# Redesigning a Minibinder for Holo-ACP Synthase, Round by Round

The target is holo-ACP synthase from *Dietzia timorensis*; the sequence shown may be one domain of it.

Target sequence: MNTREGRVGVKGVGVDVVDLGAFAASMAEPGTRFAGVFSATERRQARDAAERRGAPSDVARHLGARWAAKEAFIKAWSEALYGQPPPIALEDVRWPEISIVSDAWGRPAIRLGGRIADAVRASLGEVQINISLSHEGETATAYCVLS

Starting binder, 78 residues: MSLYEQARRLLYESASSPYSREELAEIWEEAIELLFEDADFSEEEKERIRRQAKNALKTGGPMLGAQWIIDLVEEIAQ

Computed backbone of the complex, before any changes:
Amino acid sequence: MNTREGRVGVKGVGVDVVDLGAFAASMAEPGTRFAGVFSATERRQARDAAERRGAPSDVARHLGARWAAKEAFIKAWSEALYGQPPPIALEDVRWPEISIVSDAWGRPAIRLGGRIADAVRASLGEVQINISLSHEGETATAYCVLS
Amino acid sequence: MSLYEQARRLLYESASSPYSREELAEIWEEAIELLFEDADFSEEEKERIRRQAKNALKTGGPMLGAQWIIDLVEEIAQ
């Protein structure tokens, strides 16, 4: 929702690049717990996307793109707080609280929840979060802009 | 600070820093050796941990990688 006051300028930007083959190999290791990284919605949408393309083995590739977006978000948040300590230490981040969800047309957006949502609001106030995902071959790229 | 906590610190702090892949590989090798000094792992368990670290470094998303190494270590220790 836009206001008559207009938008505050860019507060932070982040980018991440993920090798999807290596991501898939890491996910295939016995004992890897991807449920602690991805929300139920992310897992469902990755399965649905893989099934629509007739390649159910591609679930990991769709999740890898979402991981790139989560890392890009953390980098953007970190840049926005230049000179200040991180509000949440990396080891305490609950990654499913940074959820990449797609609409009916496949357009991704970040939905923040829980402690992460509270910390963003406390540190930056109201922010608009925009992301863009792209992939070519075995590479996924994500950009995140906080404004 | 325990050897386990030192290893955790090395993994998480390096993962959030702008290190090259080569620099991360060196730091993560040090962290993993601390994990092996802290607890008694079988040779098979050590190989699983080393393999996960190599895969994570190839991925290029080191924050996920650090989390997964620690998750694997904690699962083995249960």
């Amino acid at each position: 929702m836009n206001t008559r006051e207009g938008r505050v300028g860019v507060k932070g930007v982040g980018v991440d690049v993920v090798d999807l083959g290596a991501f898939a190999a890491s996910m295939a290791e016995p004992g890897t717990r991807f449920a602690g990284v991805f929300s139920a919605t992310e897992r469902r949408q990755a399965r649905d996307a893989a099934e629509r393309r007739g390649a159910p083995s591609d679930v990991a590739r769709h999740l890898g793109a979402r991981w790139a977006a989560k890392e890009a978000f953390i980098k953007a948040w970190s840049e926005a707080l230049y000179g200040q300590p991180p509000p949440i230490a990396l080891e305490d981040v609950r990654w499913p609280e940074i959820s990449i969800v797609s609409d009916a047309w496949g357009r991704p957006a970040i939905r923040l929840g829980g402690r992460i949502a509270d910390a963003v609001r406390a540190s930056l106030g109201e922010v608009q979060i925009n992301i863009s995902l792209s992939h070519e071959g075995e590479t996924a790229t994500a950009y995140c802009v906080l404004s | 600070m325990s050897l386990y906590e030192q290893a955790r610190r090395l993994l998480y702090e390096s993962a959030s820093s702008p290190y090259s892949r080569e620099e991360l590989a060196e730091i993560w090798e040090e962290a993993i050796e601390l994990l092996f000094e802290d607890a008694d792992f079988s040779e098979e368990e050590k190989e699983r941990i080393r393999r996960q670290a190599k895969n994570a470094l190839k991925t290029g998303g080191p924050m996920l990688g650090a989390q997964w190494i620690i998750d694997l270590v904690e699962e083995i220790a249960q």

Every structure and every verdict on binding below is computed, and no experiment stands behind any of them.

## Round 1: E75S

E75 sits near the end of the binder's helix 4, where it only grazes target G31. The change swaps a negatively charged side chain for a small polar one.

E75S is predicted to render the binder about as potent as the running best, so the starting design stays in place. In the model, S75 makes only slight contact with target G31 and R33. A likely reason for the small effect is that E75 has little contact to lose here.

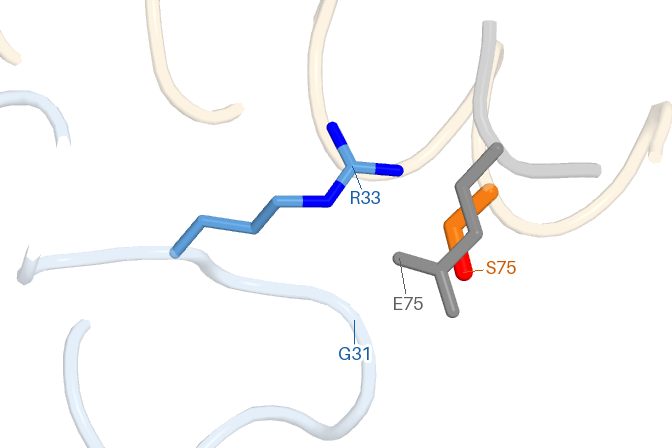
Close-up of E75S near target G31 and R33, with the old side chain in gray, the new one in orange and the target's residues in blue. Throughout, dashed lines are the polar contacts of just the one model drawn; only those that persist from model to model count as bonds in the text.

## Round 2: A56M

A56 lies on the binder's helix 3 and has no steady contact with the target. Methionine is much longer, and greasy.

Swapped into the running best, the A56M change is predicted to boost binding to the target by a large margin. It is carried forward. M56 now lies against target W67, T59 also reaches W67, and the backbone of G60 hydrogen-bonds to that same tryptophan. Some contacts go, including W68's with target F23. The probable gain is greasy surface laid against a large aromatic ring that alanine is too short to reach.

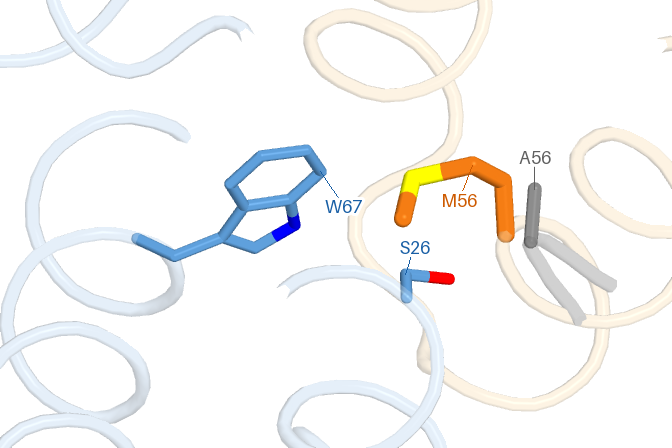
Close-up of A56M with target S26 and W67.

## Round 3: Q67R

Q67, on helix 4, rests against target W95. Arginine is longer and brings a positive charge.

The modeled complex suggests that Q67R, versus the running best, loosens binding to the target, so Q67 stays. Yet R67 keeps its contact with W95 and adds a side-chain hydrogen bond to the backbone of target V93. The contacts therefore don't explain the drop. One possibility is that stripping water from the charge costs more than the new bond returns.

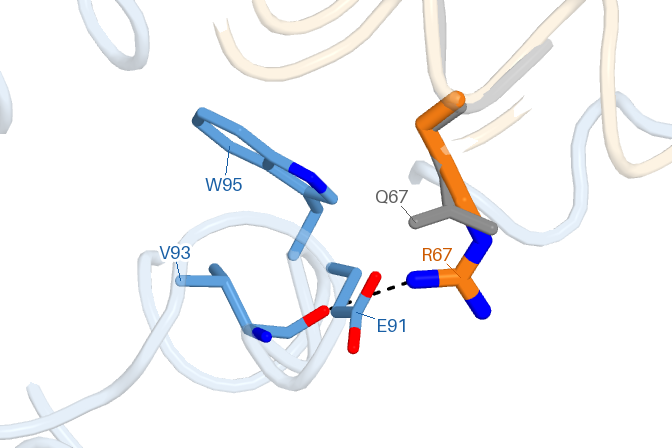
Close-up of Q67R with target E91, V93 and W95.

## Round 4: Y12F + R48I + N55Q + L64F

Four binder residues change together. Y12, on helix 1, packs against target L90 and E91. R48, on helix 3, hydrogen-bonds through its side chain to the backbone of target P30. N55, also on helix 3, lightly touches target A22, A25 and S26. L64, on helix 4, nestles among target V37, W67, K70 and W95, while its backbone hydrogen-bonds to target E71.

This four-change binder is predicted to bind far more weakly than the running best, and all four changes are dropped. The model no longer places the binder reliably, so there are no new contacts to interpret. Nor can the loss be pinned on any one change.

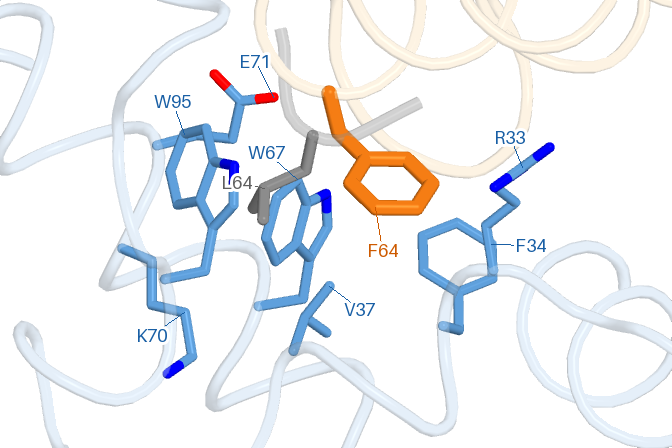
Close-up of L64F with target R33, F34, V37, W67, K70, E71 and W95.

## Round 5: R48Q

Here R48 changes alone. Glutamine is shorter and uncharged, but can still hydrogen-bond.

When R48Q is introduced into the running best, binding to the target is predicted to be greatly weakened, and R48 is kept. Q48 still makes the side-chain hydrogen bond to the backbone of P30, so the local contact doesn't account for the result. The visible losses are further along the binder: T59 gives up its hydrogen bonds to target D19 and F23, and G60 its bond to W67. How the change at 48 leads to these losses is unclear.

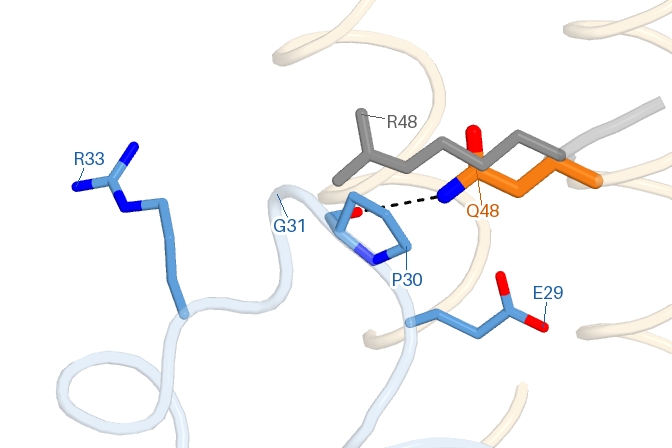
Close-up of R48Q with target E29, P30, G31 and R33.

## Round 6: E75K

Position 75 returns, now with a reversal of charge. In the current running best, E75 packs against target R33 and forms a salt bridge with it.

E75K is predicted to render the binder far less potent than the running best, and E75 stays. K75 puts a positive charge close to the positive R33, and Q52 loses its contacts with target S26. Repulsion between like charges is the likely reason. It also fits round 1, where uncharged serine did little harm, though in an earlier background.

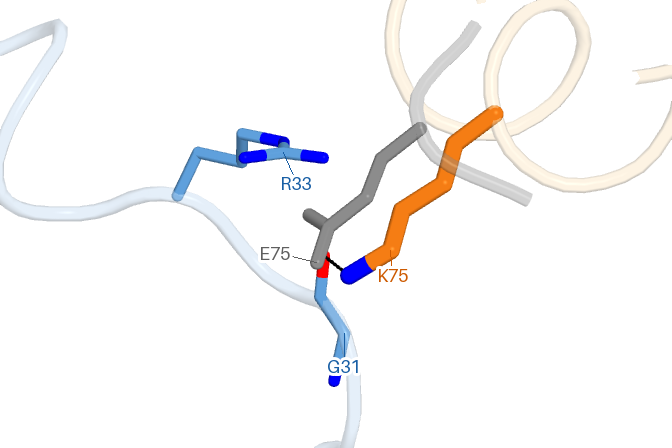
Close-up of E75K with target G31 and R33.

## Round 7: L72V

L72 is on helix 4 but has no steady contact with the target. Valine is slightly smaller and just as greasy.

Swapped into the running best, the L72V change is predicted to impair binding severely, so L72 remains. V72 doesn't touch the target either. Elsewhere, T59 loses its packing on target W67, and the backbone of G61 loses its hydrogen bond to target D16. Perhaps the smaller side chain disturbs the binder's own packing, but the contacts can't confirm it.

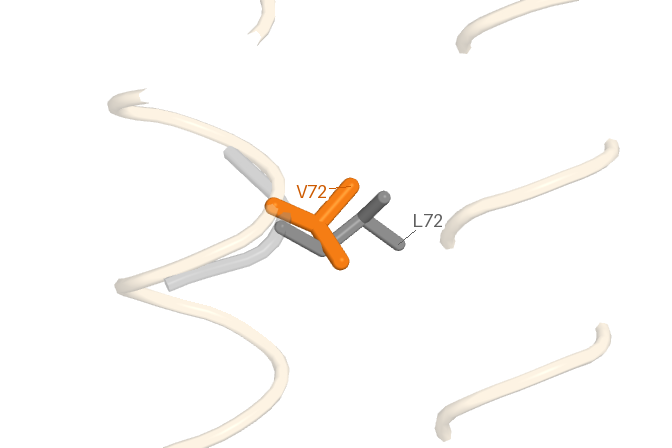
Close-up of L72V, with the old binder laid onto the new pose and no target residue close enough to be drawn.

## Round 8: N55L

N55, on helix 3, makes only light contact with target A22, A25 and S26. Leucine replaces its polar group with a greasy one.

The modeled complex suggests that N55L, versus the running best, tightens binding to the target, and the change is carried forward. L55 packs firmly against the same three residues, and K58 gains a contact with target D19. A greasy side chain probably suits the two alanines better than a polar one.

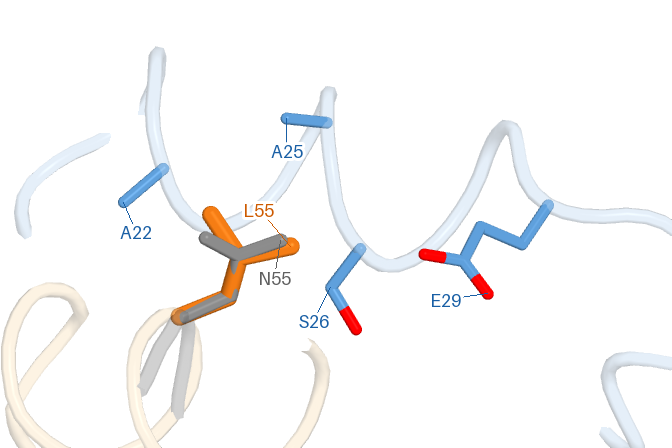
Close-up of N55L with target A22, A25, S26 and E29.

## Round 9: T59I

T59, at the end of helix 3, packs against target V18, F23 and W67. Its backbone pairs with the backbone of target D19, and its side chain hydrogen-bonds to the backbone of F23. Isoleucine is bulkier and has no polar group.

The T59I binder is predicted to bind more weakly than the running best, so T59 stays for now. I59 keeps the packing and the D19 pairing, and adds contact with target A22, but it can't make the side-chain bond to F23. In this background, that lost bond may outweigh the extra greasy contact.

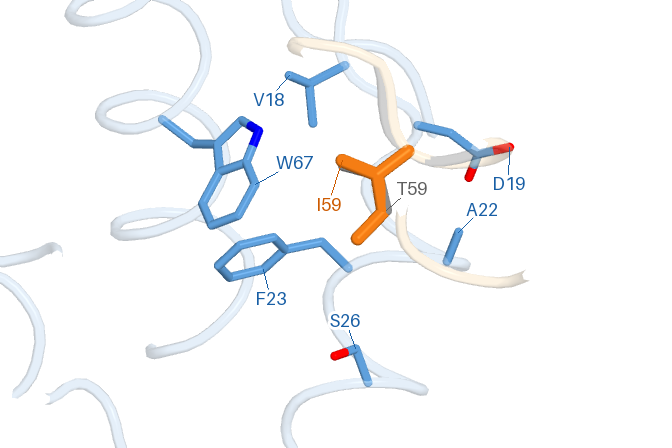
Close-up of T59I with target V18, D19, A22, F23, S26 and W67.

## Round 10: G61N

G61 is in the loop between helices 3 and 4, where its backbone hydrogen-bonds to target D16. Asparagine adds a polar side chain where there was none.

When G61N is introduced into the running best, binding to the target is predicted to be much weakened, and the glycine is kept. N61 does find partners, hydrogen-bonding to target D16 and E71 and packing on W67 and E71. Meanwhile T59 loses its bond to F23 and its packing on W67, and G60 loses its bond to W67. The added bulk may push the tight loop out of place.

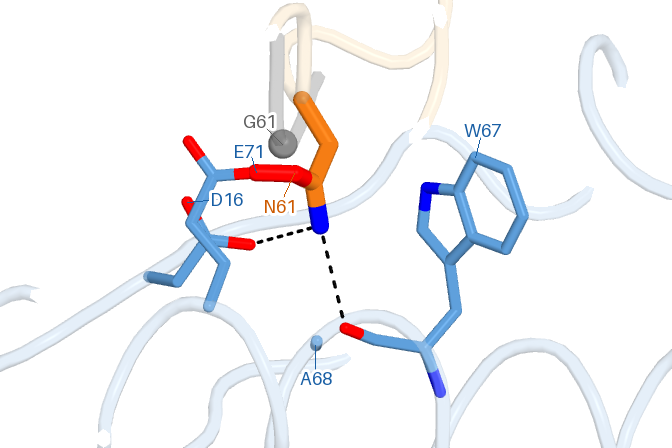
Close-up of G61N with target D16, W67, A68 and E71.

## Round 11: L55N + T59I + Q67Y + W68V

Four changes arrive together. L55, packed on target A22, A25 and S26, reverts to asparagine. T59, with the contacts described in round 9, becomes isoleucine again. Q67, resting on target W95, becomes tyrosine. W68, on helix 4 against target M27, T32, V37 and W67, becomes the smaller valine.

Together, these changes are predicted to render the binder more potent than the running best, and all four are carried forward. N55 now hydrogen-bonds to target E29, while I59 packs as it did in round 9. Y67 packs on target G36, V37 and W95, and its side chain hydrogen-bonds to the backbone of A35. V68 contacts target F34 and W67, and M56 also reaches F34. On the other side of the ledger, R8 loses its salt bridge with target E91. T59I alone was predicted to hurt, so its effect seems to depend on its surroundings; no single change can claim the gain.

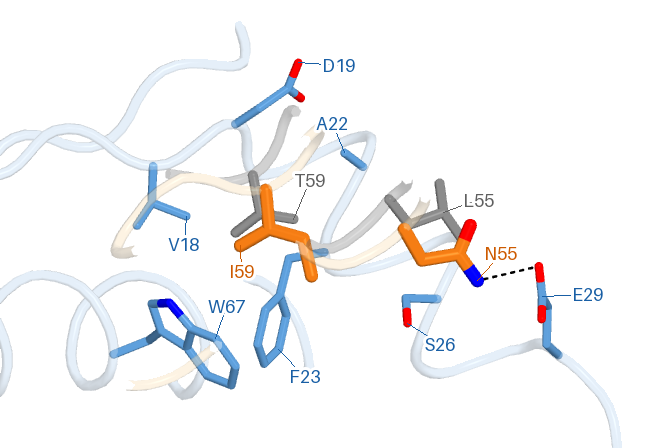
Close-up of T59I and L55N with target V18, D19, A22, F23, S26, E29 and W67.

## Round 12: Y12S + M56L + L64R + Y67V

Y12 packs on target L90 and E91, and M56 on F34 and W67. L64 and Y67 hold the helix 4 contacts described above. The changes trim Y12, M56 and Y67, and put a charge at 64.

Swapped into the running best, the set is predicted to impair binding severely, and none of it is kept. The binder has no dependable placement in the model. Setting a charge among greasy target residues at 64 is a plausible problem, but the four effects can't be separated.

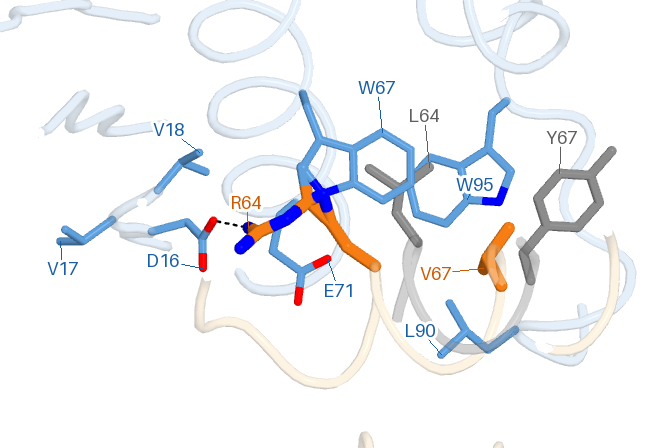
Close-up of L64R and Y67V with target D16, V17, V18, W67, E71, L90 and W95.

## Round 13: R8D + R51K + G60N + L64K

R8, on helix 1, is only lightly in touch with target E91. R51, on helix 3, forms a salt bridge with target E29. The backbone of loop residue G60 hydrogen-bonds to target W67, and L64 keeps its greasy site.

The modeled complex suggests that this set, versus the running best, greatly loosens binding to the target, so all four are dropped. Again the model settles on no trustworthy arrangement. R8D would bring a negative charge toward negative E91, one possible fault among several.

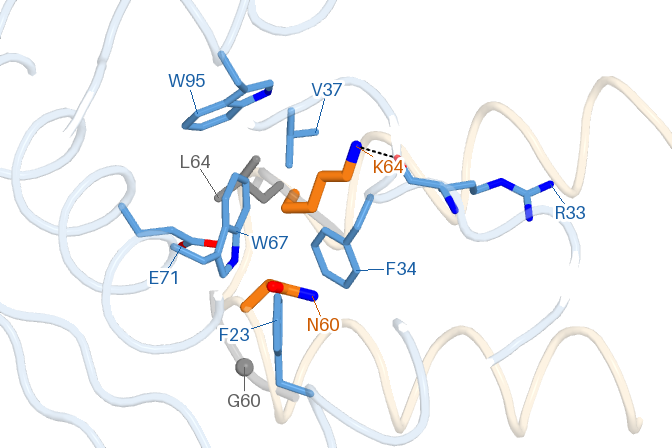
Close-up of L64K and G60N with target F23, R33, F34, V37, W67, E71 and W95.

## Round 14: I32L

I32 belongs to helix 2, away from the target. Leucine has the same size and greasiness in a different shape.

The I32L binder is predicted to bind about as strongly as the running best, which stays unchanged. L32 makes no steady target contact, though R8 regains its salt bridge with target E91. So similar a side chain, away from the interface, probably alters little.

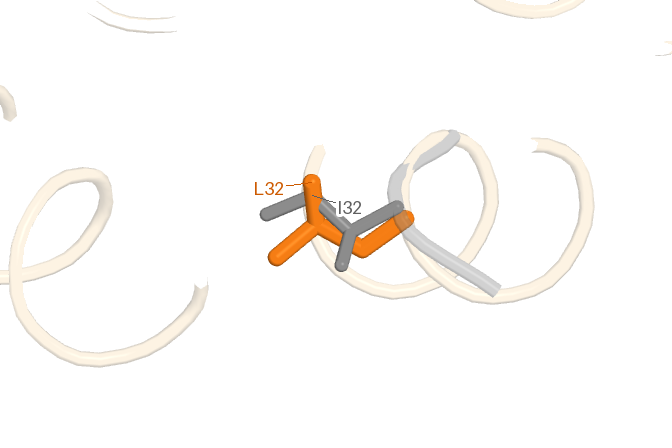
Close-up of I32L, with no target residue close enough to be drawn.

## Round 15: I59M

I59 packs on target V18, A22, F23 and W67, and its backbone pairs with that of D19. Methionine is also greasy, but longer and unbranched.

When I59M is introduced into the running best, binding to the target is predicted to be weakened, and I59 stays. M59 keeps every one of those contacts, so position 59 itself offers no explanation. Nearby, N55 loses its hydrogen bond to target E29 and M56 its contact with F34, which may be part of the cost.

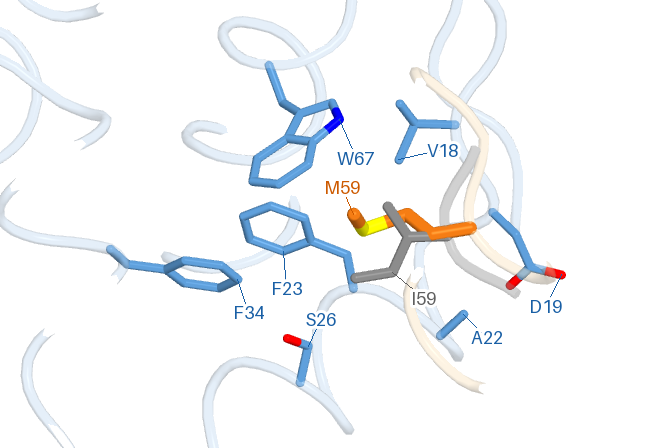
Close-up of I59M with target V18, D19, A22, F23, S26, F34 and W67.

## Round 16: G60R

G60's backbone hydrogen-bonds to target W67 from the loop. Arginine adds a long, charged side chain.

G60R is predicted to render the binder far less potent than the running best, so the glycine stays. R60 only skims target D16 and V17, and the bond to W67 is gone. Y67 also loses its bond to A35, although Q52 gains bonds to target S26 and T32. A large side chain probably doesn't fit where the loop runs close to the target.

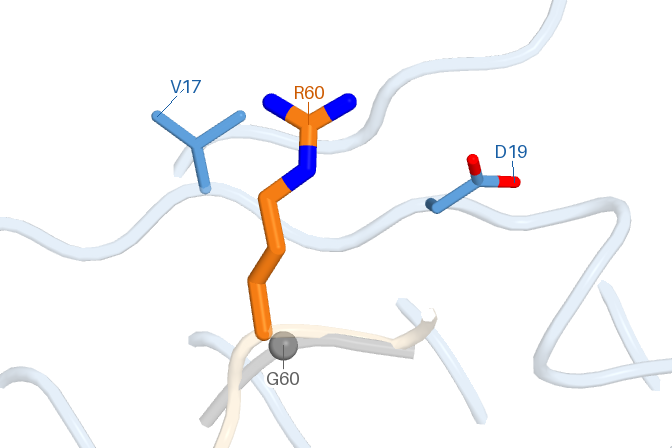
Close-up of G60R with target V17 and D19.

## Round 17: D71V

D71, on helix 4, has only a faint contact with target A35. Valine removes its charge.

Swapped into the running best, the D71V change is predicted to leave binding about the same, and D71 is retained. V71 has no steady target contact. With so little touching at the outset, there is probably little to lose.

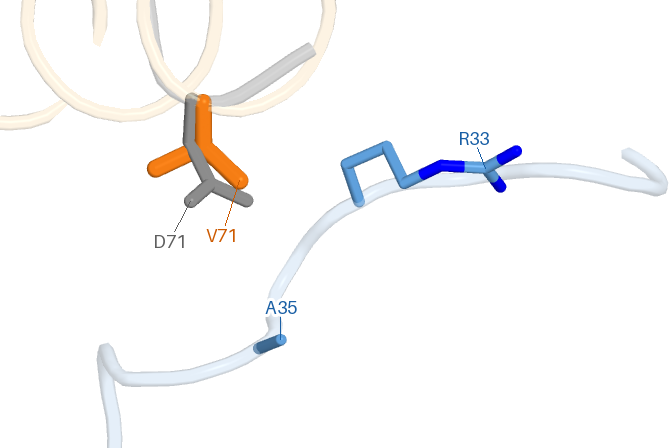
Close-up of D71V with target R33 and A35.

## The best design and what this target wants

The overall best is the binder from round 11, predicted to be far better than the start. It differs from it by A56M + T59I + Q67Y + W68V, since N55 is back to its original identity.

Final binder: MSLYEQARRLLYESASSPYSREELAEIWEEAIELLFEDADFSEEEKERIRRQAKNMLKIGGPMLGAYVIIDLVEEIAQ

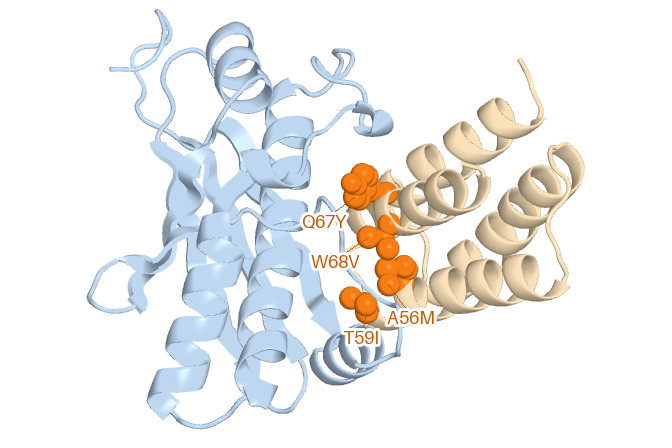
The whole final complex, with the target in pale blue, the binder in pale orange and the side chains that differ from the start as orange spheres.

The predictions favor a greasy binder face centered on target W67. Position 56 has the clearest lesson: a methionine that reaches W67 brings a large predicted gain by itself. L64 sits among V37, W67 and W95, and a greasy side chain looks right there; phenylalanine, arginine and lysine all appear in failed sets, but none was tested alone. At 67, tyrosine does well within a successful set, while arginine alone is unfavorable. Valine at 68 shares in that same set's credit.

Position 59 needs more caution. Isoleucine is unfavorable alone in one background, accepted with partners in another, and then preferred to methionine. Position 55 is also unsettled, since both leucine and asparagine appear in improved designs.

The loop calls for small residues: keep glycine at 60 and 61, where a bulky or polar side chain is predicted to cost a great deal. Charge matters at the rim. Near target R33, position 75 should avoid a positive charge, and R51 suits target E29, although its replacement was tried only in a group. Keep R48 as well, even though its hydrogen bond doesn't explain why.

Finally, distance from the target doesn't make a residue free to change. I32 tolerates a close substitute, but L72 does not.